The surface this nanobody covered was a patch of strands, a neighbouring helix and the loops around them, with aromatic rings lying among polar and charged groups. It belonged to a KTSC domain-containing protein from Halobacteria.

The target sequence: MLASVTRTRTPVDSTSLASVGYDPEEETLEIEFHSGGVYRYADVPQSVYQELLSARSHGSYFHENIRGAYDYRRVR

The starting nanobody: QVQLVESGGGMVQPGGSLRLSCAASGFTSDRDYTSWVRRAPGKGPEWVSDISEDGGVIWYADSVKGRFTISRDNAKNTLYLQMNSLKPEDTALYYCARLDIGGGGRSWHWGQGTQVTVSS

Folding the sequences together gives this model.
Amino acid sequence: MLASVTRTRTPVDSTSLASVGYDPEEETLEIEFHSGGVYRYADVPQSVYQELLSARSHGSYFHENIRGAYDYRRVR
Amino acid sequence: QVQLVESGGGMVQPGGSLRLSCAASGFTSDRDYTSWVRRAPGKGPEWVSDISEDGGVIWYADSVKGRFTISRDNAKNTLYLQMNSLKPEDTALYYCARLDIGGGGRSWHWGQGTQVTVSS
Repeated sequence: MLASVTRTRTPVDSTSLASVGYDPEEETLEIEFHSGGVYRYADVPQSVYQELLSARSHGSYFHENIRGAYDYRRVR
Repeated sequence: QVQLVESGGGMVQPGGSLRLSCAASGFTSDRDYTSWVRRAPGKGPEWVSDISEDGGVIWYADSVKGRFTISRDNAKNTLYLQMNSLKPEDTALYYCARLDIGGGGRSWHWGQGTQVTVSS
């Protein structure tokens, strides 16, 4: 059973990020921020998604490892 | 020519407030992250806050959360840092730094910095 992986996001406990989703076939990371924006990051390895989910601070992980490393676009 | 010019630094007592500005010119990229980075005397650089080109992605270092607010005005190509409840530990040279993203490349650009001094 699969929900749409590219459209399914899991809420996270973070001051910056509201929810995170990942499509392993497209290698696409999707992040909703508490600002209300939703962004899709291209060519993100699954390991980076898993590290983001397990990080002590999701916001700091994003700052250190994702921002500036992957092309992105705002989707909402 | 691309340029970042900071302003608004100065001397302030503990508990005071300052607003820093960073005027950007000459940039043509469609995506960026723009940051405030500070360097205290005898210390390496510390990222203070980031904001994305559309203002939708914002980050703060733990040391400044709740006291500092980053914003940008894209009509004026200007980045701001509102600093409240300032402490002596906030004394530093504050730089504006911009990472342009997209178009097959990524490049960092830095301003010259503006001095903030918090002392009795």

Every structure and outcome here was predicted by computation, not measured. Numbering runs sequentially along each chain, without an antibody scheme.

At the outset, the binder's CDR1 and CDR3 loops gathered around target Tyr72, while CDR2 lay across target Phe33, Tyr39, Phe62 and His63. Each trial made one or two swaps in the best design so far, the incumbent.

## Trial 1: positions 31 and 55

Swapping arginine 31 to lysine in CDR1 and glycine 55 to serine in CDR2 was predicted to tighten binding. Lysine, like arginine, rested against target Tyr72 and hydrogen-bonded to its backbone, but lacked the salt bridge to target Asp71. Position 55 made no lasting contact either way, and binder Arg106 settled against target Gly68. Neither swap could be credited alone, and both were carried forward.

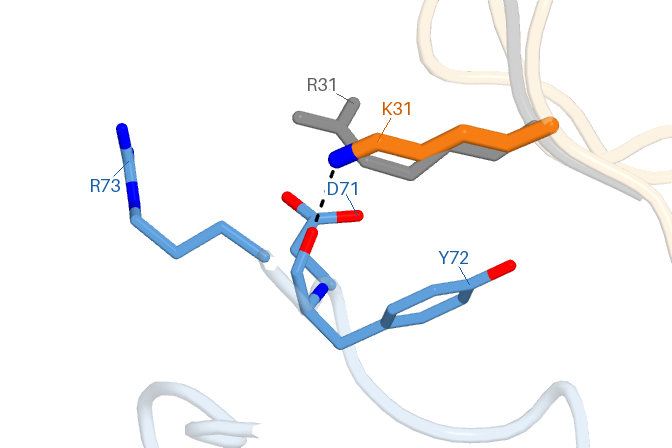
Arginine 31 to lysine beside target Asp71, Tyr72 and Arg73, with the old side chain gray, the new one orange and target residues blue. The close-ups each come from a single predicted structure, whose polar contacts are dashed; the text counts only contacts that most of the models share.

## Trial 2: positions 31 and 55

In terms of predicted binding, lysine 31 to glutamine with serine 55 to glycine was a large step backward. No reliable pose emerged, leaving no contacts to read. Since this variant differed from the start only at position 31, a positive charge may have mattered there.

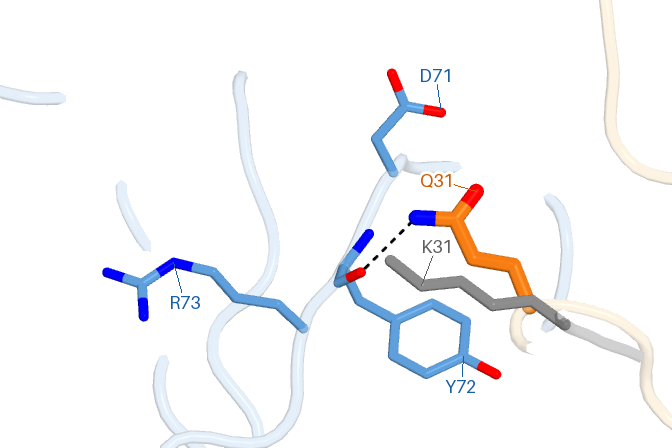
Lysine 31 to glutamine beside target Asp71, Tyr72 and Arg73.

## Trial 3: position 57

Against the target, the valine 57 to isoleucine variant was computed to perform on par with the incumbent. Both CDR2 side chains nestled among target Phe33, Tyr39 and Phe62, a hydrophobic cluster that apparently accepted the extra carbon without rewarding it. Valine stayed.

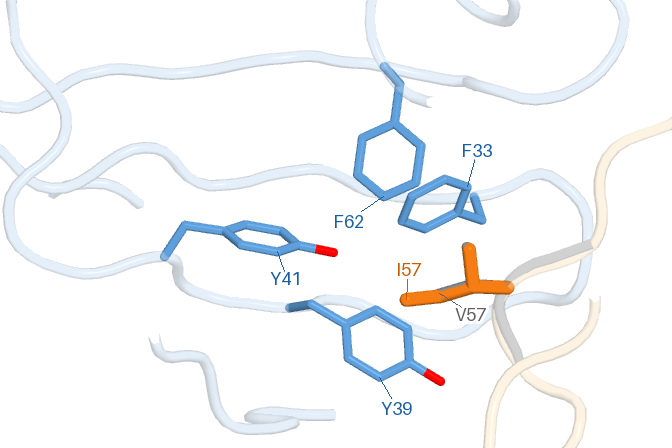
Valine 57 to isoleucine among target Phe33, Tyr39, Tyr41 and Phe62.

## Trial 4: positions 31 and 101

Swapping lysine 31 to tyrosine and, in CDR3, isoleucine 101 to valine was expected to weaken binding greatly. Both original residues had leaned on target Tyr72, and the variant could not be placed with confidence. Disturbing two supports for one ring was a plausible cause.

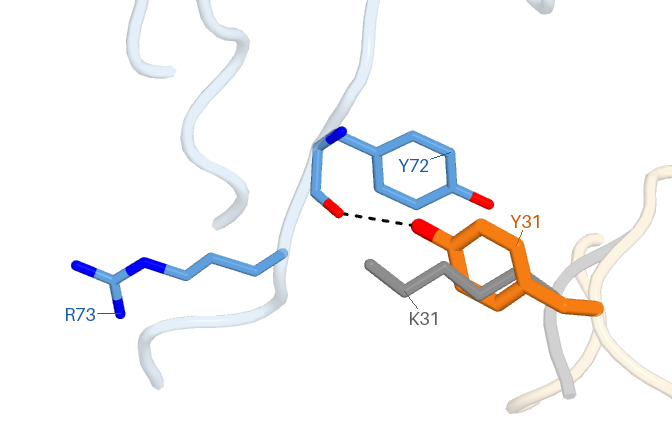
Lysine 31 to tyrosine near target Tyr72 and Arg73.

## Trial 5: position 59

For modelled binding, tryptophan 59 to leucine in CDR2 was an improvement over the incumbent. Tryptophan had lain against Gly59 and His63 of the target helix, whereas leucine reached target Ser16, Phe33 and Phe62.

Binder Tyr33 and Trp47 gained hydrogen bonds to target Tyr41 and His63 respectively, and binder Asp54 closed against target Arg74, although binder Asp50 lost its packing against target Arg67. The smaller side chain seemed to let the whole interface seat better, and it was kept.

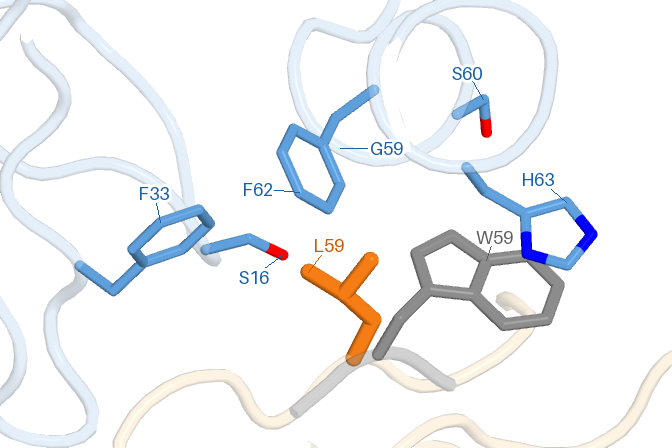
Tryptophan 59 to leucine near target Ser16, Phe33, Gly59, Phe62 and His63.

## Trial 6: position 31

The variant with lysine 31 to tyrosine alone performed far worse than the incumbent in the predictions. Tyrosine only grazed target Tyr72, without lysine's hydrogen bond to its backbone. The damage spread: binder Tyr33 lost its hold on target Tyr41 and Tyr72, and binder Glu53 its hydrogen bond to that same Tyr72. A rigid ring seemed a poor substitute for a flexible, charged chain.

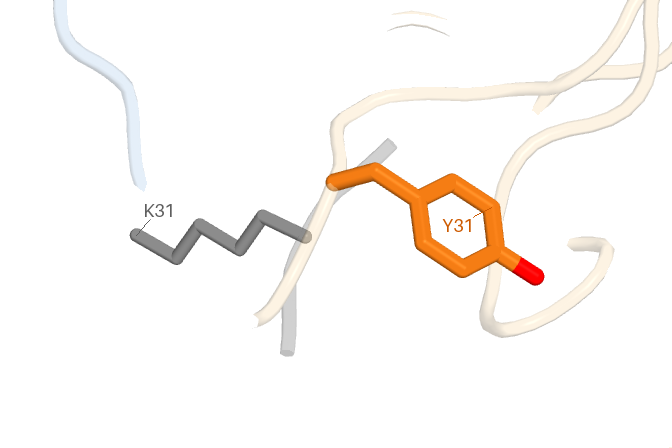
Lysine 31 to tyrosine, with the old binder laid onto the new pose.

## Trial 7: positions 53 and 101

Swapping glutamate 53 to asparagine in CDR2 and isoleucine 101 to valine was predicted to make binding much weaker. Asparagine lost glutamate's hydrogen bond to target Tyr72, while valine left that ring and merely brushed target Gly68. A new backbone hydrogen bond from binder Lys31 to target Tyr72 did not compensate. Either replacement may have been too short.

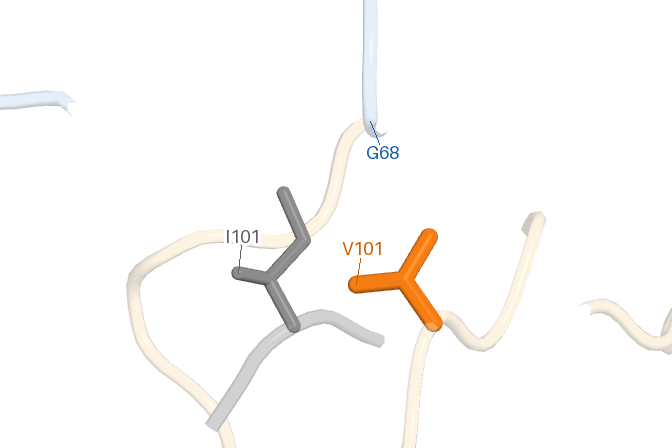
Isoleucine 101 to valine near target Gly68, with the old binder laid onto the new pose.

## Trial 8: position 52

In terms of computed binding, serine 52 to asparagine in CDR2 was a large improvement. Serine had scarcely reached target Tyr39, but the longer amide hydrogen-bonded to it. Binder Ser35 also gained a hydrogen bond to target Arg67, and binder Glu53 came to rest against target Tyr72. A little more polar reach apparently suited this spot, and asparagine joined the incumbent.

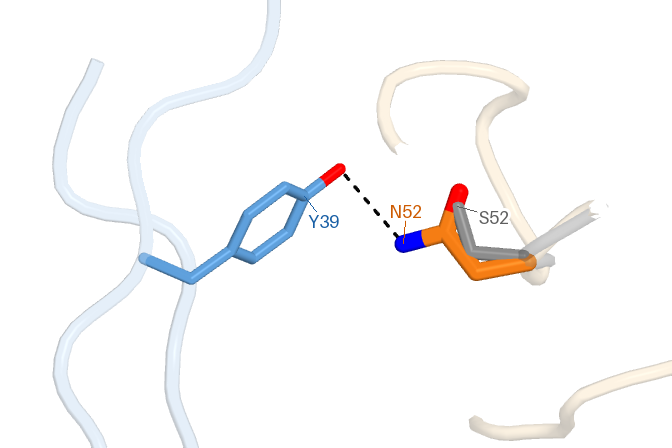
Serine 52 to asparagine beside target Tyr39.

## Trial 9: position 53

Against the target, the glutamate 53 to aspartate variant was predicted to perform worse than the incumbent. Aspartate kept the charge and the hydrogen bond to target Tyr72 but no longer lay against it. Although binder Leu59 picked up contact with target Ser16, glutamate's extra methylene seemed to matter more.

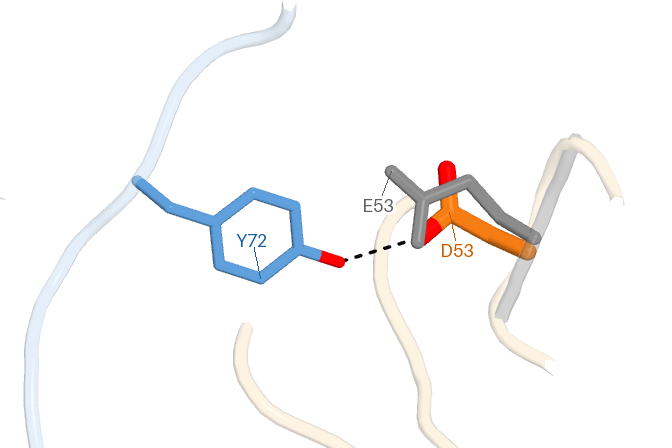
Glutamate 53 to aspartate beside target Tyr72.

## Trial 10: position 56

Swapping glycine 56 to alanine in CDR2 was expected to loosen binding sharply. Glycine's backbone had hydrogen-bonded to target Ser35 and to the backbone of target Gly37. Alanine traded both bonds for contact with target Tyr39. Binder Ile58 also lost its backbone bond to target Ser35, and binder Leu59 left target Phe33. Even a methyl group appeared to unseat the loop.

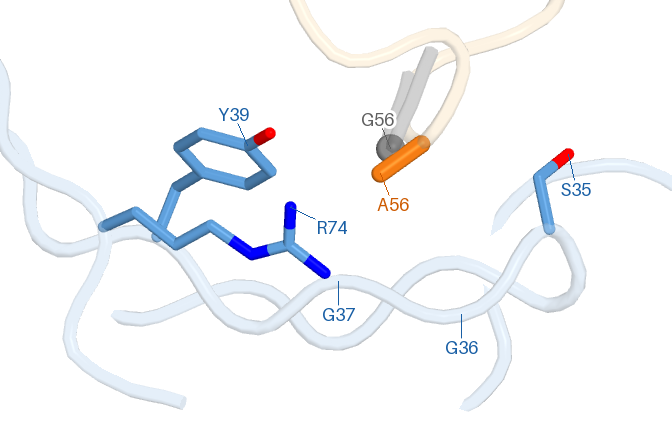
Glycine 56 to alanine near target Ser35, Gly37 and Tyr39.

## Trial 11: positions 56 and 106

For predicted binding, glycine 56 to phenylalanine with arginine 106 to asparagine in CDR3 was a step backward. Phenylalanine spread over target Ser35, Gly37, Tyr39 and Arg74, keeping the backbone bond to Ser35 but losing the one to Gly37. Binder Ile58 shifted from target Ser35 to Ser16, and binder Leu59 again left target Phe33. Asparagine preserved arginine's hydrogen bond to target Gly68, but not its packing. The cost could not be divided between the swaps.

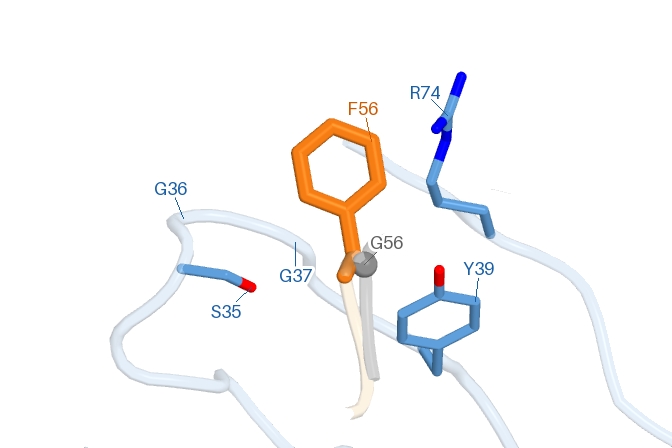
Glycine 56 to phenylalanine near target Ser35, Gly37, Tyr39 and Arg74.

## Trial 12: positions 31 and 57

The variant combining lysine 31 to tyrosine with valine 57 to isoleucine was computed to perform worse than the incumbent. Isoleucine kept valine's aromatic neighbours, while tyrosine again all but lost target Tyr72. Given the earlier single swaps, tyrosine was the likelier cause.

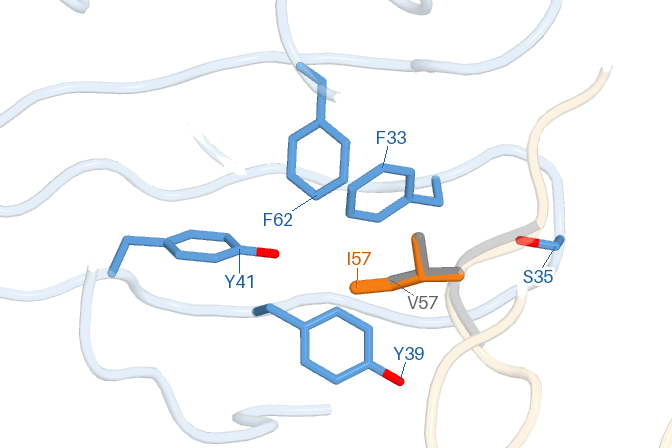
Valine 57 to isoleucine among target Phe33, Tyr39 and Phe62.

## Trial 13: position 59

Swapping leucine 59 to tyrosine was predicted to make binding far weaker. Tyrosine abandoned target Phe33 and Phe62 and sat against target Gly59 and His63, as tryptophan had. Binder Asp50 regained its packing against target Arg67, and binder Trp47 lost its hydrogen bond to target His63. Both large rings thus seemed unable to fit where leucine did.

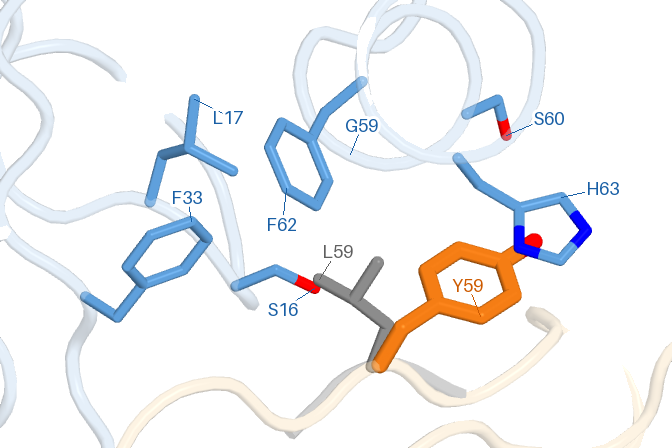
Leucine 59 to tyrosine near target Phe33, Gly59, Phe62 and His63.

## Trial 14: positions 58 and 106

In terms of modelled binding, isoleucine 58 to tyrosine in CDR2 with arginine 106 to leucine was a major setback. Isoleucine had held target Ser35, and arginine target Gly68. Leucine's side chain could offer no hydrogen bond, but without a trustworthy pose the cause remained open.

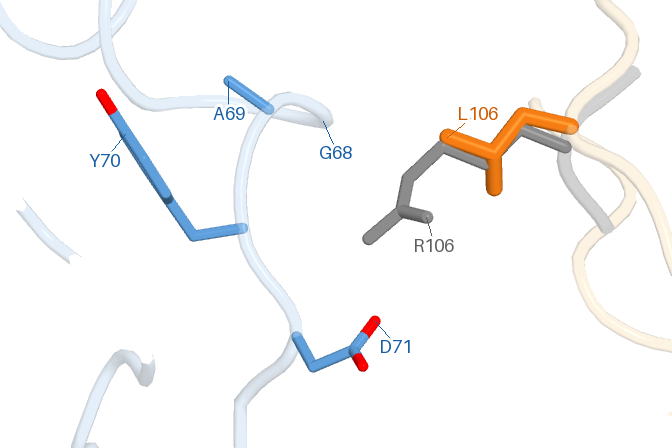
Arginine 106 to leucine near target Gly68 and Ala69, with the variant laid onto the earlier design's pose.

## Trial 15: position 54

Against the target, the aspartate 54 to threonine variant was predicted to perform far worse than the incumbent. This CDR2 aspartate had hydrogen-bonded to target Tyr39 and formed a salt bridge with target Arg74. Neutral threonine could not supply that bridge, though there was no dependable pose to confirm this explanation.

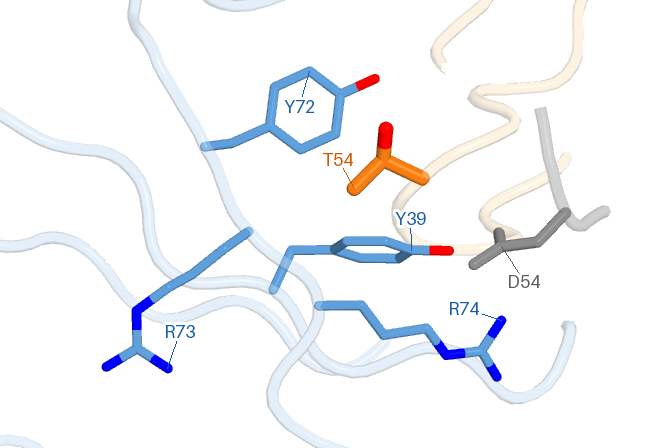
Aspartate 54 to threonine near target Tyr39 and Arg74, with the variant laid onto the earlier design's pose.

## Trial 16: position 54

Swapping aspartate 54 to glutamate was expected to weaken binding severely. The pose was again uncertain, even with the charge preserved. Engaging target Tyr39 and Arg74 together probably required aspartate's length as well as its carboxylate.

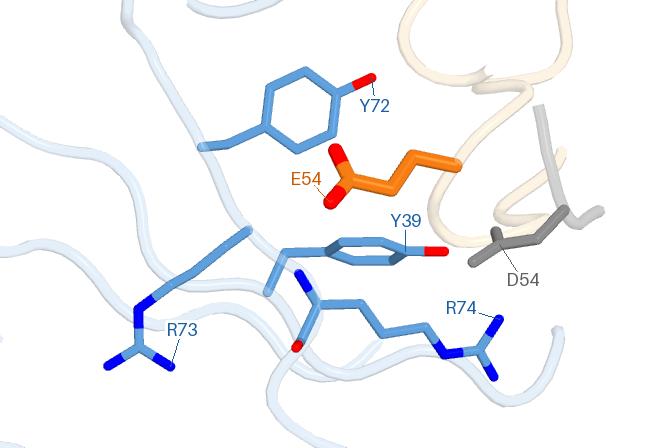
Aspartate 54 to glutamate near target Tyr39 and Arg74, with the variant laid onto the earlier design's pose.

## What the predictions favored

The best design came from trial 8 and carried arginine 31 to lysine, serine 52 to asparagine, glycine 55 to serine and tryptophan 59 to leucine. It was predicted to bind far better than the start, with a confidently modelled interface.

Its sequence: QVQLVESGGGMVQPGGSLRLSCAASGFTSDKDYTSWVRRAPGKGPEWVSDINEDSGVILYADSVKGRFTISRDNAKNTLYLQMNSLKPEDTALYYCARLDIGGGGRSWHWGQGTQVTVSS

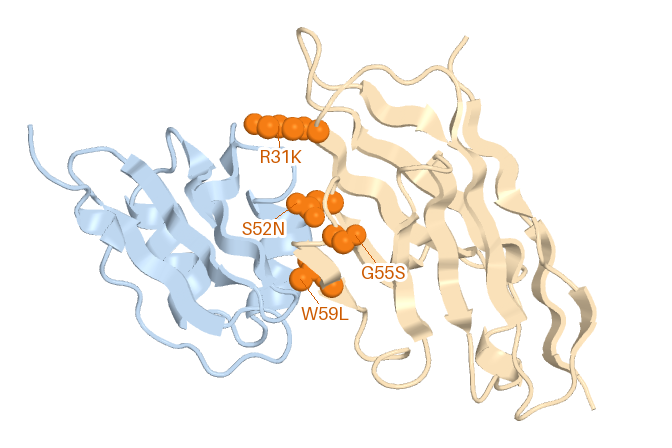
The final complex, target pale blue and binder pale orange, with side chains that differ from the start as orange spheres.

Around target Tyr72, the predictions favored a binder with flexible, positive Lys31 and long, acidic Glu53. Around target Tyr39 and Arg74, they favored polar groups of a particular reach, the amide of Asn52 and the short carboxylate of Asp54. Against target Phe33 and Phe62, they preferred aliphatic side chains, valine or isoleucine at 57 and leucine at 59, with Gly56 bringing the binder's backbone close.

Binder Tyr33, Trp47 and Asp50 also carried the interface but were never varied, while Ile58, Ile101 and Arg106 changed only in paired swaps, all unfavorable. What the predictions argued against was tyrosine at 31, a shorter side chain at 53, a longer or neutral one at 54, adding one at 56, and a large ring at 59.